# Side-chain replacements in an Fv against the biofilm growth-associated repressor

How should an antibody cover a surface where charged side chains sit among glutamines and small alanines? That was the problem posed by the biofilm growth-associated repressor from Rhodobacterales. Burying polar groups strips away their water, so its helices and loops called for suitable partners as well as a matching shape.

Target sequence: MAKNAENAAAYLKTLAHSGRLMILCHIGSGEKSVSELEEILDLRQAAVSQMLARLREEGLVSTRREGKTIYYSLADDNTSQVISLLYALFCGPQPE

Starting Fv: VH: QITLKESGPTLVKPTQTLTLTCTFSGFSLSTSDRPVSWIRQPPGKALEWLALIISENHKDNNPSLKSRLTVTKDTSKNQVVLTMTNMDPVDTATYYCARGNPGGALEYWGQGTLVTVSS VL: DIQMTQSPSSLSTSVGDRVTITCRASQGVEDELAWYQQKPGKAPKLLIYEADTLQSGVASRFSGSGSGTDFTFTISSLQPEDVATYFCQQSDWGIYTFGQGTKLEIK

A model of the two together, with the target as the first chain:
């Protein structure tokens, strides 16, 4: 019981960064390369790469290699559901 | 156990190019996505980050020194190489390599190498 | 560039005392802040990362707190071996900057 709460807390801590959330939201709609994320987010290459490394270490993203390019996508359906919920709560239609 | 060691010249003349090598033991650069950074410290002064490399396509330099710095990774030799052009006496410092965690905190450091730039 | 300003620049206190060092970023760095200890002639040693997470193998008397722009490093009870210079470092958004350091001495 306490172990499940600890795992959930660690998961939430990984999400608690605005740059990592932005990455997860963008790759939730389809895989993206580092270069695509740099352009979309207007961020430095190293910044995107470090955020992706953190997300990969925590198991939130998966990679697919195509030639010299690495594409990132959400690791599983659980992460996809969490990101969809956050999007609906914070980025969806606002009541008037 | 992970260790890093800087190697290269300890004395460089003004205008020359400095090449420093960081050699890794206890971990393989070919299988790691951890950032490797170069940092320098002038005697008695603050640390200054110079550059980092994760892969040849994912690297960056300190903007104030960008045109002078090149960082490369040689996975076959388990090494990271820094090249710094047009050395000047103000560049006299101890140069470190360090490996970071994914968030950029520098968890493993080499012993450092003092590079003196003088005529 | 994000500038990191440490305070104080030096501190002299007694064994057993509580030590507090602060670090201020010129703009928000969320929790991407680390603290290092450096002894003369040695490379820095990582103590704290992500503002408040203790590095493996580091004594529990060391701690960190803060987020955004204001960060605090604490030694709960100063030991003789803690005489060193302490630095903060930010790594948010891929460019690293260090504070100027705080030299800690024992009276």
């Amino acid at each position: 019981m306490a172990k499940n709460a600890e795992n959930a807390a660690a998961y939430l801590k990984t999400l608690a960064h605005s740059g990592r959330l932005m990455i997860l939201c963008h790759i939730g709609s389809g895989e993206k390369s580092v270069s695509e994320l740099e352009e979309i987010l207007d961020l430095r290459q190293a910044a995107v790469s470090q955020m992706l490394a953190r997300l990969r270490e925590e198991g939130l993203v998966s990679t697919r290699r195509e030639g010299k390019t690495i594409y990132y996508s959400l690791a599983d359906d659980n992460t996809s559901q969490v990101i969809s919920l956050l999007y609906a709560l914070f980025c969806g239609p606002q009541p008037e | 156990q992970i260790t890093l060691k800087e190697s290269g010249p300890t004395l460089v003349k003004p205008t020359q190019t400095l090449t420093l090598t960081c050699t890794f033991s206890g971990f393989s650069l070919s299988t790691s996505d951890r950032p490797v950074s170069w940092i320098r410290q002038p005697p008695g002064k603050a640390l200054e980050w110079l550059a980092l490399i994760i892969s040849e396509n994912h690297k960056d330099n300190n903007p104030s020194l960008k045109s002078r710095l090149t960082v490369t990774k040689d996975t076959s030799k388990n090494q990271v190489v820094l090249t710094m052009t047009n050395m000047d006496p103000v560049d006299t410092a101890t140069y470190y390599c360090a490996r970071g965690n994914p968030g950029g905190a520098l968890e493993y450091w080499g012993q450092g190498t003092l590079v003196t730039v003088s005529s | 560039d994000i500038q990191m300003t440490q305070s104080p620049s030096s501190l002299s206190t007694s064994v057993g005392d509580r030590v507090t060092i602060t670090c201020r970023a010129s703009q928000g760095v969320e929790d991407e802040l680390a603290w290092y200890q450096q002894k003369p002639g040695k490379a820095p040693k990582l103590l704290i990362y992500e503002a408040d997470t203790l590095q493996s193998g580091v004594a529990s008397r060391f701690s960190g707190s803060g987020s955004g722009t204001d960060f605090t490093f604490t030694i709960s009870s100063l030991q003789p071996e803690d005489v060193a210079t302490y630095f903060c470092q930010q790594s948010d958004w891929g460019i690293y900057t260090f504070g100027q350091g705080t030299k800690l001495e024992i009276k």

All structures and binding effects came from computer modelling, and none was measured. Numbering is sequential along each chain rather than by an antibody scheme. Binder residues carry VH or VL, and unprefixed residues are the target's.

## Design 1: VH D33W, VL E30S, VL G94L

In the starting Fv, VH Asp33 formed a salt bridge with Arg56, VL Glu30 contacted His17 and Ser18, and VL Gly94 grazed Ala47 and Gln50. Predicted affinity decreased with these replacements, leaving the start as the running best. No reliable pose emerged, so lost polar contacts and crowding were only possible explanations.

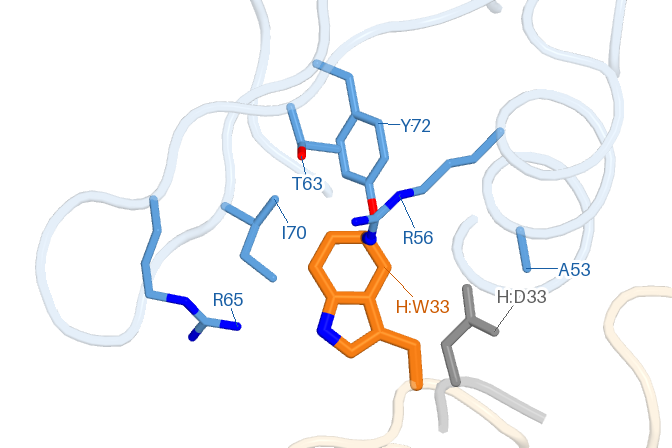
VH D33W near Arg56 and Tyr72, with the old side chain gray, the new one orange and target residues blue. Throughout, dashed lines are the polar contacts of just the one model drawn; the text counts only contacts that most of the models share.

## Design 2: VH P102F, VL T53Q

VH Pro102 in CDR-H3 rested against helical Ala53, Arg54 and Glu57, while VL Thr53 hydrogen-bonded to Lys13. The pair was predicted to be neutral and was dropped. Phenylalanine still met Arg54 and Glu57, but glutamine hardly reached Lys13, and VH Arg34 lost its bridge to Glu57. The ring may have offset these losses.

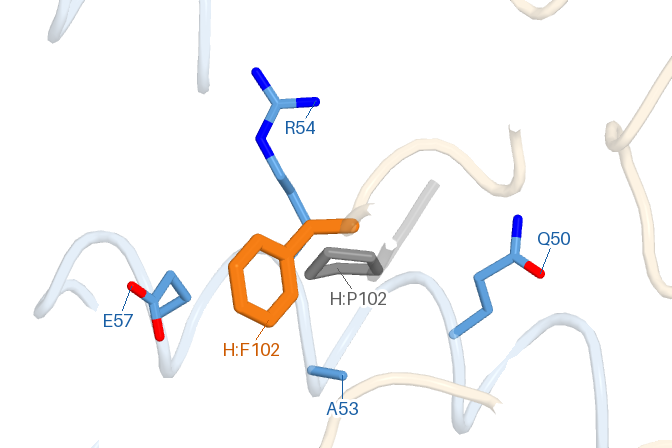
VH P102F beside Ala53, Arg54 and Glu57.

## Design 3: VL E30L

VL Glu30 in CDR-L1 lay against His17 and hydrogen-bonded to Ser18. Computed binding held steady with leucine, so glutamate stayed. Leucine kept only the His17 contact, but VL Asp31 gained a salt bridge to Arg54 and VL Ser91 a backbone hydrogen bond to Gln50, perhaps compensating.

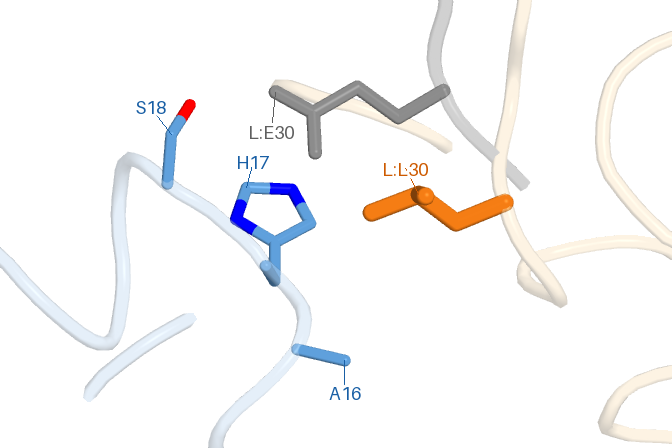
VL E30L with Ala16, His17 and Ser18.

## Design 4: VL D31F

Neighbouring VL Asp31 only brushed His17. With phenylalanine there, the Fv was predicted to bind more tightly and became the running best. The ring settled against Ala16, while VH Pro35 and VH Asp60 gained packing against Gln50 and Arg44, respectively. Trading an underused charge for nonpolar contact with this loop plausibly helped.

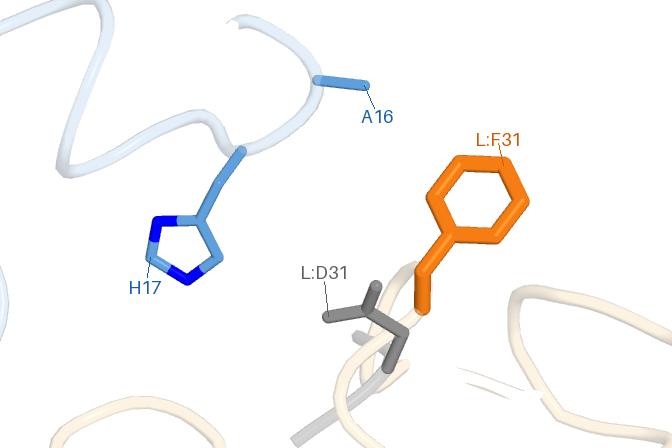
VL D31F next to Ala16 and His17.

## Design 5: VL W93D

VL Trp93 in CDR-L3 covered His17, Gly19, Met22, Leu43 and Met51. Aspartate left predicted affinity about the same, and the running best stood. It merely skimmed Arg44 and Ala47, while VH Asn57 gained a backbone hydrogen bond to Gln45. The contacts did not explain why losing so much packing cost so little.

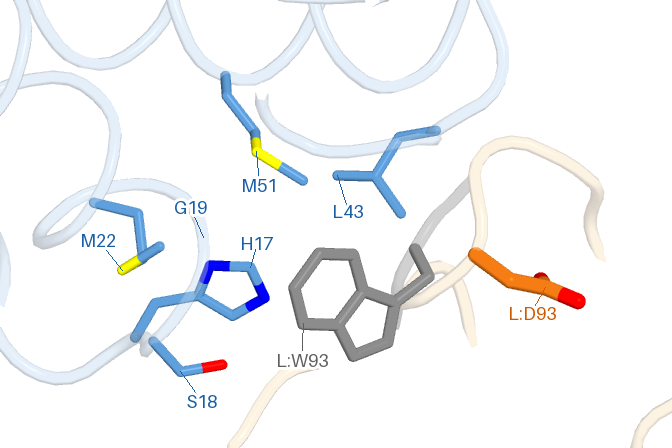
VL W93D with His17, Met22, Leu43 and Met51.

## Design 6: VH D33R, VH L52P, VL G94D

VH Asp33 paired with Arg56, whereas VH Leu52 and VL Gly94 lightly touched the helix around Gln50. Computed binding went down sharply, and the set was discarded. The complex could not be modelled with confidence. Arginine may have repelled Arg56, and adding proline or removing glycine could have strained the backbone.

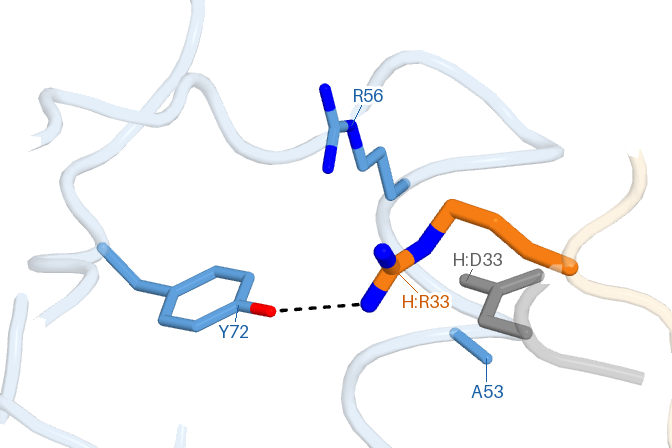
VH D33R near Ala53, Arg56 and Tyr72.

## Design 7: VH L52M, VL F31R

VH Leu52 grazed Ala46 and Gln50, and VL Phe31 leaned on Ala16. These replacements were expected to make little difference and were not kept. Methionine pressed against Ala46, while arginine found no stable partner. Either the effects cancelled, or removing aspartate at VL 31 had mattered more than adding a ring.

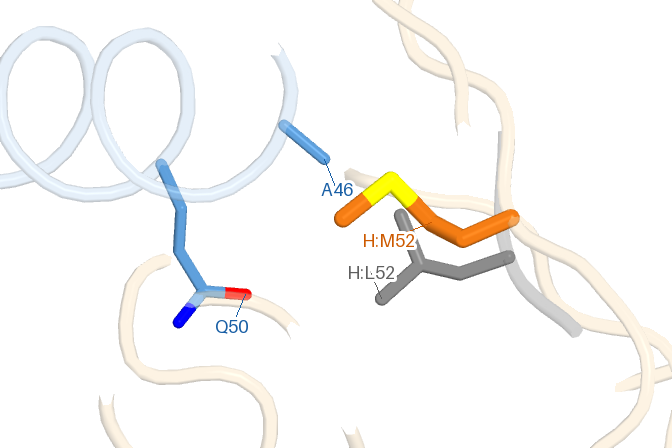
VH L52M beside Ala46 and Gln50.

## Design 8: VH I54F, VH P102A, VL I95L

VH Ile54 contacted Ser49 and Gln50, VH Pro102 met Ala53, Arg54 and Glu57, and VL Ile95 lay along Arg44. Predicted affinity increased, and all three replacements entered the running best. Each kept its predecessor's partners, while VH Gly103 and VL Ser91 gained backbone hydrogen bonds to Gln50. The loops may have seated better, though no single replacement could be credited.

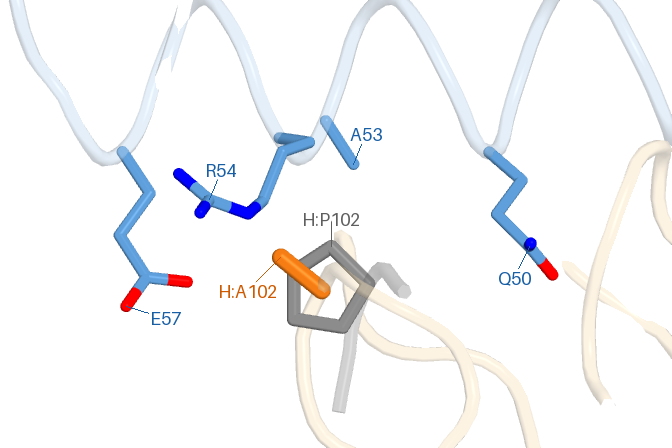
VH P102A with Gln50, Ala53, Arg54 and Glu57.

## Design 9: VH H58A, VH A102Q, VL D92Y

VH His58 touched Val34 and Gln45, VH Ala102 sat against Ala53, Arg54 and Glu57, and VL Asp92 hydrogen-bonded to His17. Computed binding scarcely moved, so the running best remained. Alanine retained Gln45, tyrosine only brushed Ser18, and VL Glu32 lost its bridge to Arg20. Glutamine preserved the packing and added a backbone hydrogen bond to Gln50, possibly offsetting some losses.

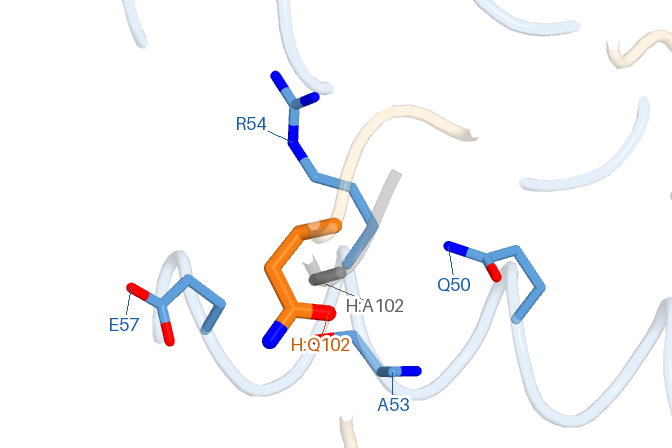
VH A102Q among Gln50, Ala53, Arg54 and Glu57.

## Design 10: VH H58S, VL L95Y

VH His58 in CDR-H2 rested on Val34 and Gln45, and VL Leu95 on Arg44. This combination was predicted to be neutral and was set aside. Serine contacted Gln45 and Ala46 and hydrogen-bonded to Ser49, while tyrosine stayed against Arg44, suggesting that both positions accepted alternative contacts.

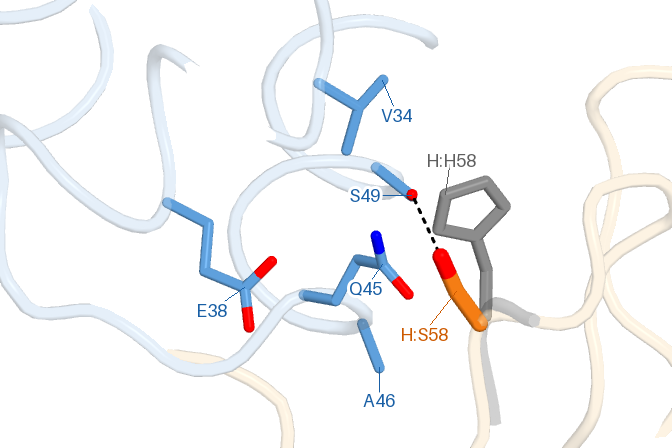
VH H58S near Val34, Gln45, Ala46 and Ser49.

## Design 11: VH D60Q, VH G103N, VH G104L

VH Asp60 formed a salt bridge with Arg44, VH Gly103 made a backbone hydrogen bond to Gln50, and VH Gly104 skimmed that glutamine. Replacing all three was expected to hurt binding badly, and none was retained. With no dependable pose, the cause was uncertain, although a lost charge pair and a crowded CDR-H3 were plausible.

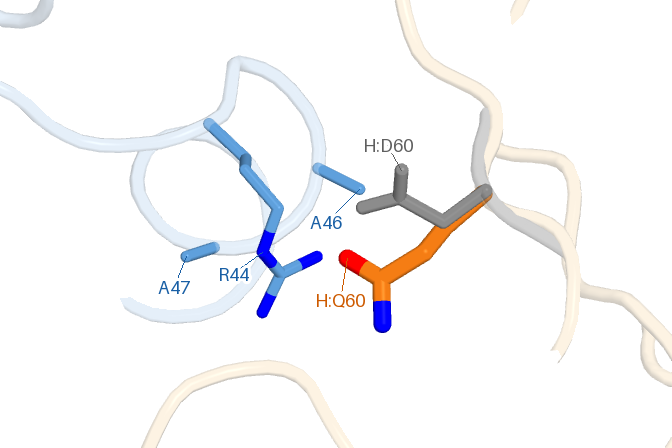
VH D60Q, overlaid on the earlier design's pose, with Arg44, Ala46 and Ala47.

## Design 12: VH D60S

Here VH Asp60, which paired with Arg44 and touched Ala46, was replaced alone. The variant was predicted to bind more weakly, so aspartate stayed. Serine made only marginal contact with Ala46. Short and uncharged, it could not sustain the salt bridge, which probably explained the decline.

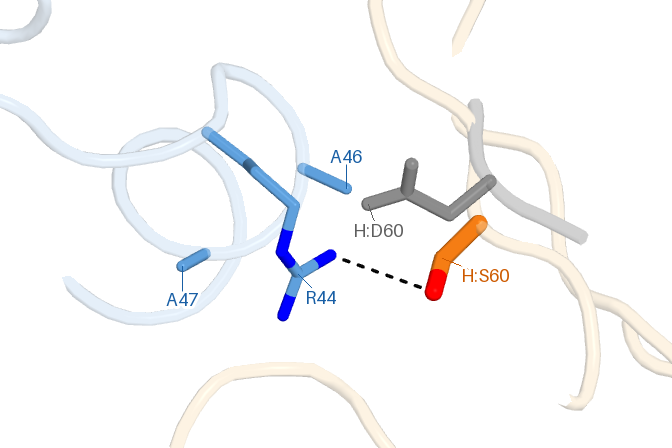
VH D60S beside Arg44, Ala46 and Ala47.

## Design 13: VH A102E, VH G103Q, VL L95D

VH Ala102 faced Ala53, Arg54 and Glu57, VH Gly103 bonded to Gln50, and VL Leu95 flanked Arg44. Predicted affinity decreased steeply, and the running best was unchanged. Glutamate and glutamine both reached Arg54, but the glutamate sat close to Glu57 and Glu58, and aspartate hardly met Arg44. Charge repulsion, the missing Gln50 bond and lost packing could each have contributed.

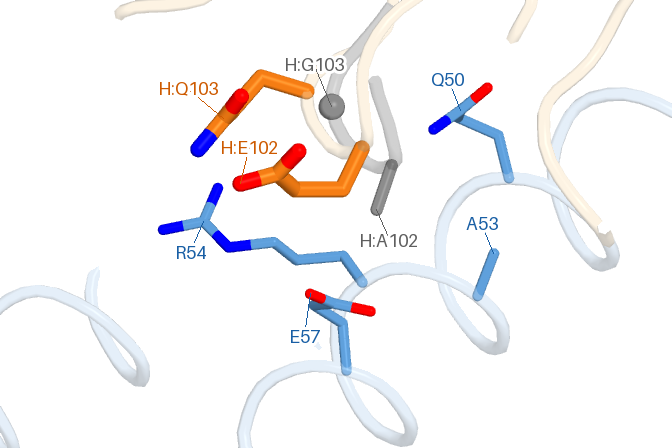
VH A102E and VH G103Q with Gln50, Arg54 and Glu57.

## Design 14: VH F54L, VH N57F, VL E32R

VH Phe54 covered Ser49 and Gln50, VH Asn57 grazed Gln45, and VL Glu32 touched His17 and paired with Arg20. The set was predicted to be strongly deleterious and was dropped. Its binding geometry remained unresolved. Placing arginine opposite Arg20 may have caused repulsion, but the CDR-H2 replacements could also have been responsible.

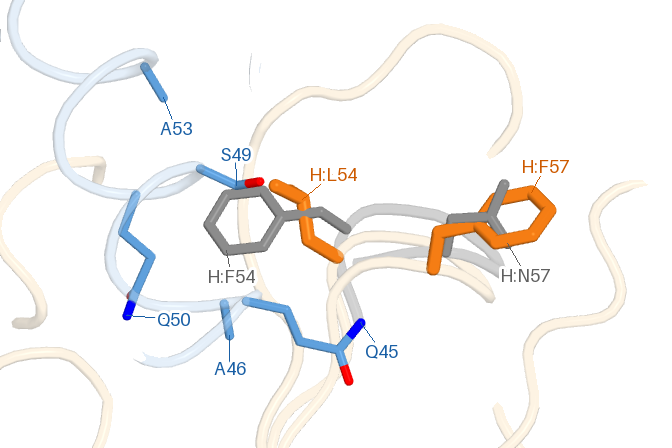
VH F54L and VH N57F near Gln45, Ser49 and Gln50.

## Design 15: VH F54Y, VH A102R

VH Phe54 lay over Ser49 and Gln50, with VH Ala102 farther along the helix by Arg54. Computed binding went far down, so neither replacement was kept. No trustworthy structure resulted. A buried hydroxyl or a positive charge near Arg54 might have been costly. Bulk alone at VH 102 seemed less likely, since phenylalanine and glutamine had been tolerated.

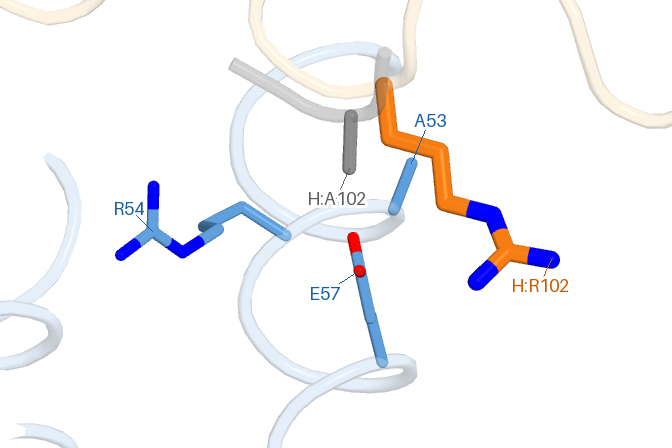
VH A102R beside Ala53, Arg54 and Glu57.

## Design 16: VH G103A, VL W93D

VH Gly103 made a backbone hydrogen bond to Gln50, and VL Trp93 spanned the patch around Met22, Leu43 and Met51. Predicted affinity increased, making this the running best. Alanine lightly touched Gln50 and Arg54, and aspartate skimmed Arg44 and Ala47. Meanwhile, VH Leu52 closed onto Ala46, and VH Asn57 and VH Lys59 gained backbone hydrogen bonds to Gln45, suggesting better seating of CDR-H2. VL W93D alone had appeared neutral, hinting at a role for alanine, although that comparison used an earlier background.

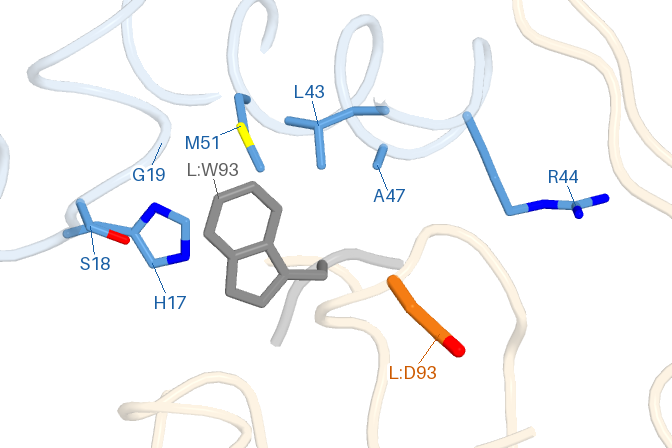
VL W93D with His17, Leu43, Arg44, Ala47 and Met51.

## The resulting Fv

Design 16 was the best overall, carrying VH I54F, P102A and G103A with VL D31F, W93D and I95L. It was predicted to bind far more tightly than the start, with moderate confidence in the modelled interface.

Final Fv: VH: QITLKESGPTLVKPTQTLTLTCTFSGFSLSTSDRPVSWIRQPPGKALEWLALIFSENHKDNNPSLKSRLTVTKDTSKNQVVLTMTNMDPVDTATYYCARGNAAGALEYWGQGTLVTVSS VL: DIQMTQSPSSLSTSVGDRVTITCRASQGVEFELAWYQQKPGKAPKLLIYEADTLQSGVASRFSGSGSGTDFTFTISSLQPEDVATYFCQQSDDGLYTFGQGTKLEIK

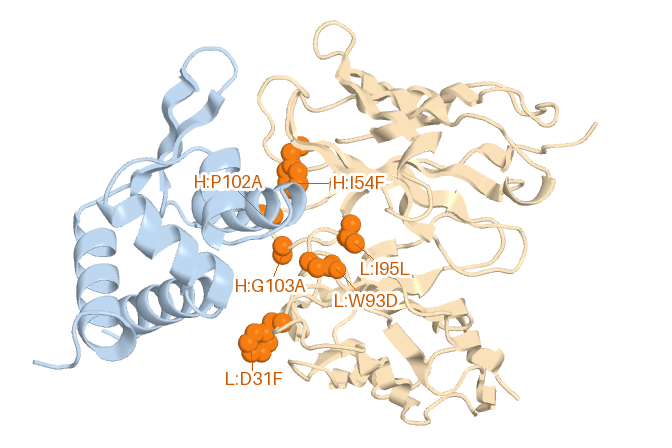
The final complex, with the target pale blue, the binder pale orange and side chains differing from the start as orange spheres.

## What the predictions favored

The preferred interface met the target's basic residues with acids: VH Asp33 with Arg56, VH Asp60 with Arg44, VL Glu32 with Arg20, VL Glu50 with Arg54 and VL Asp52 with Lys13. Of these, only VH Asp60 was tested alone. VH Arg34 supplied the reverse pairing with Glu57.

Around Gln45 and Gln50, the predictions favored backbone hydrogen bonds from CDR-H2 and CDR-H3, with phenylalanine at VH 54 and alanines at VH 102 and 103. Leucine at VL 95 suited the flank of Arg44, and phenylalanine was preferred over aspartate at VL 31. VH 58 and VL 30, 92 and 93 were more permissive than their contacts suggested.

The features to avoid, on these predictions, were removing the acid at VH 60, reversing the charge at VH 33 or VL 32, placing either charge at VH 102, and going beyond alanine in size at VH 103, VH 104 or VL 94. All but the first rested on combined replacements and remained tentative.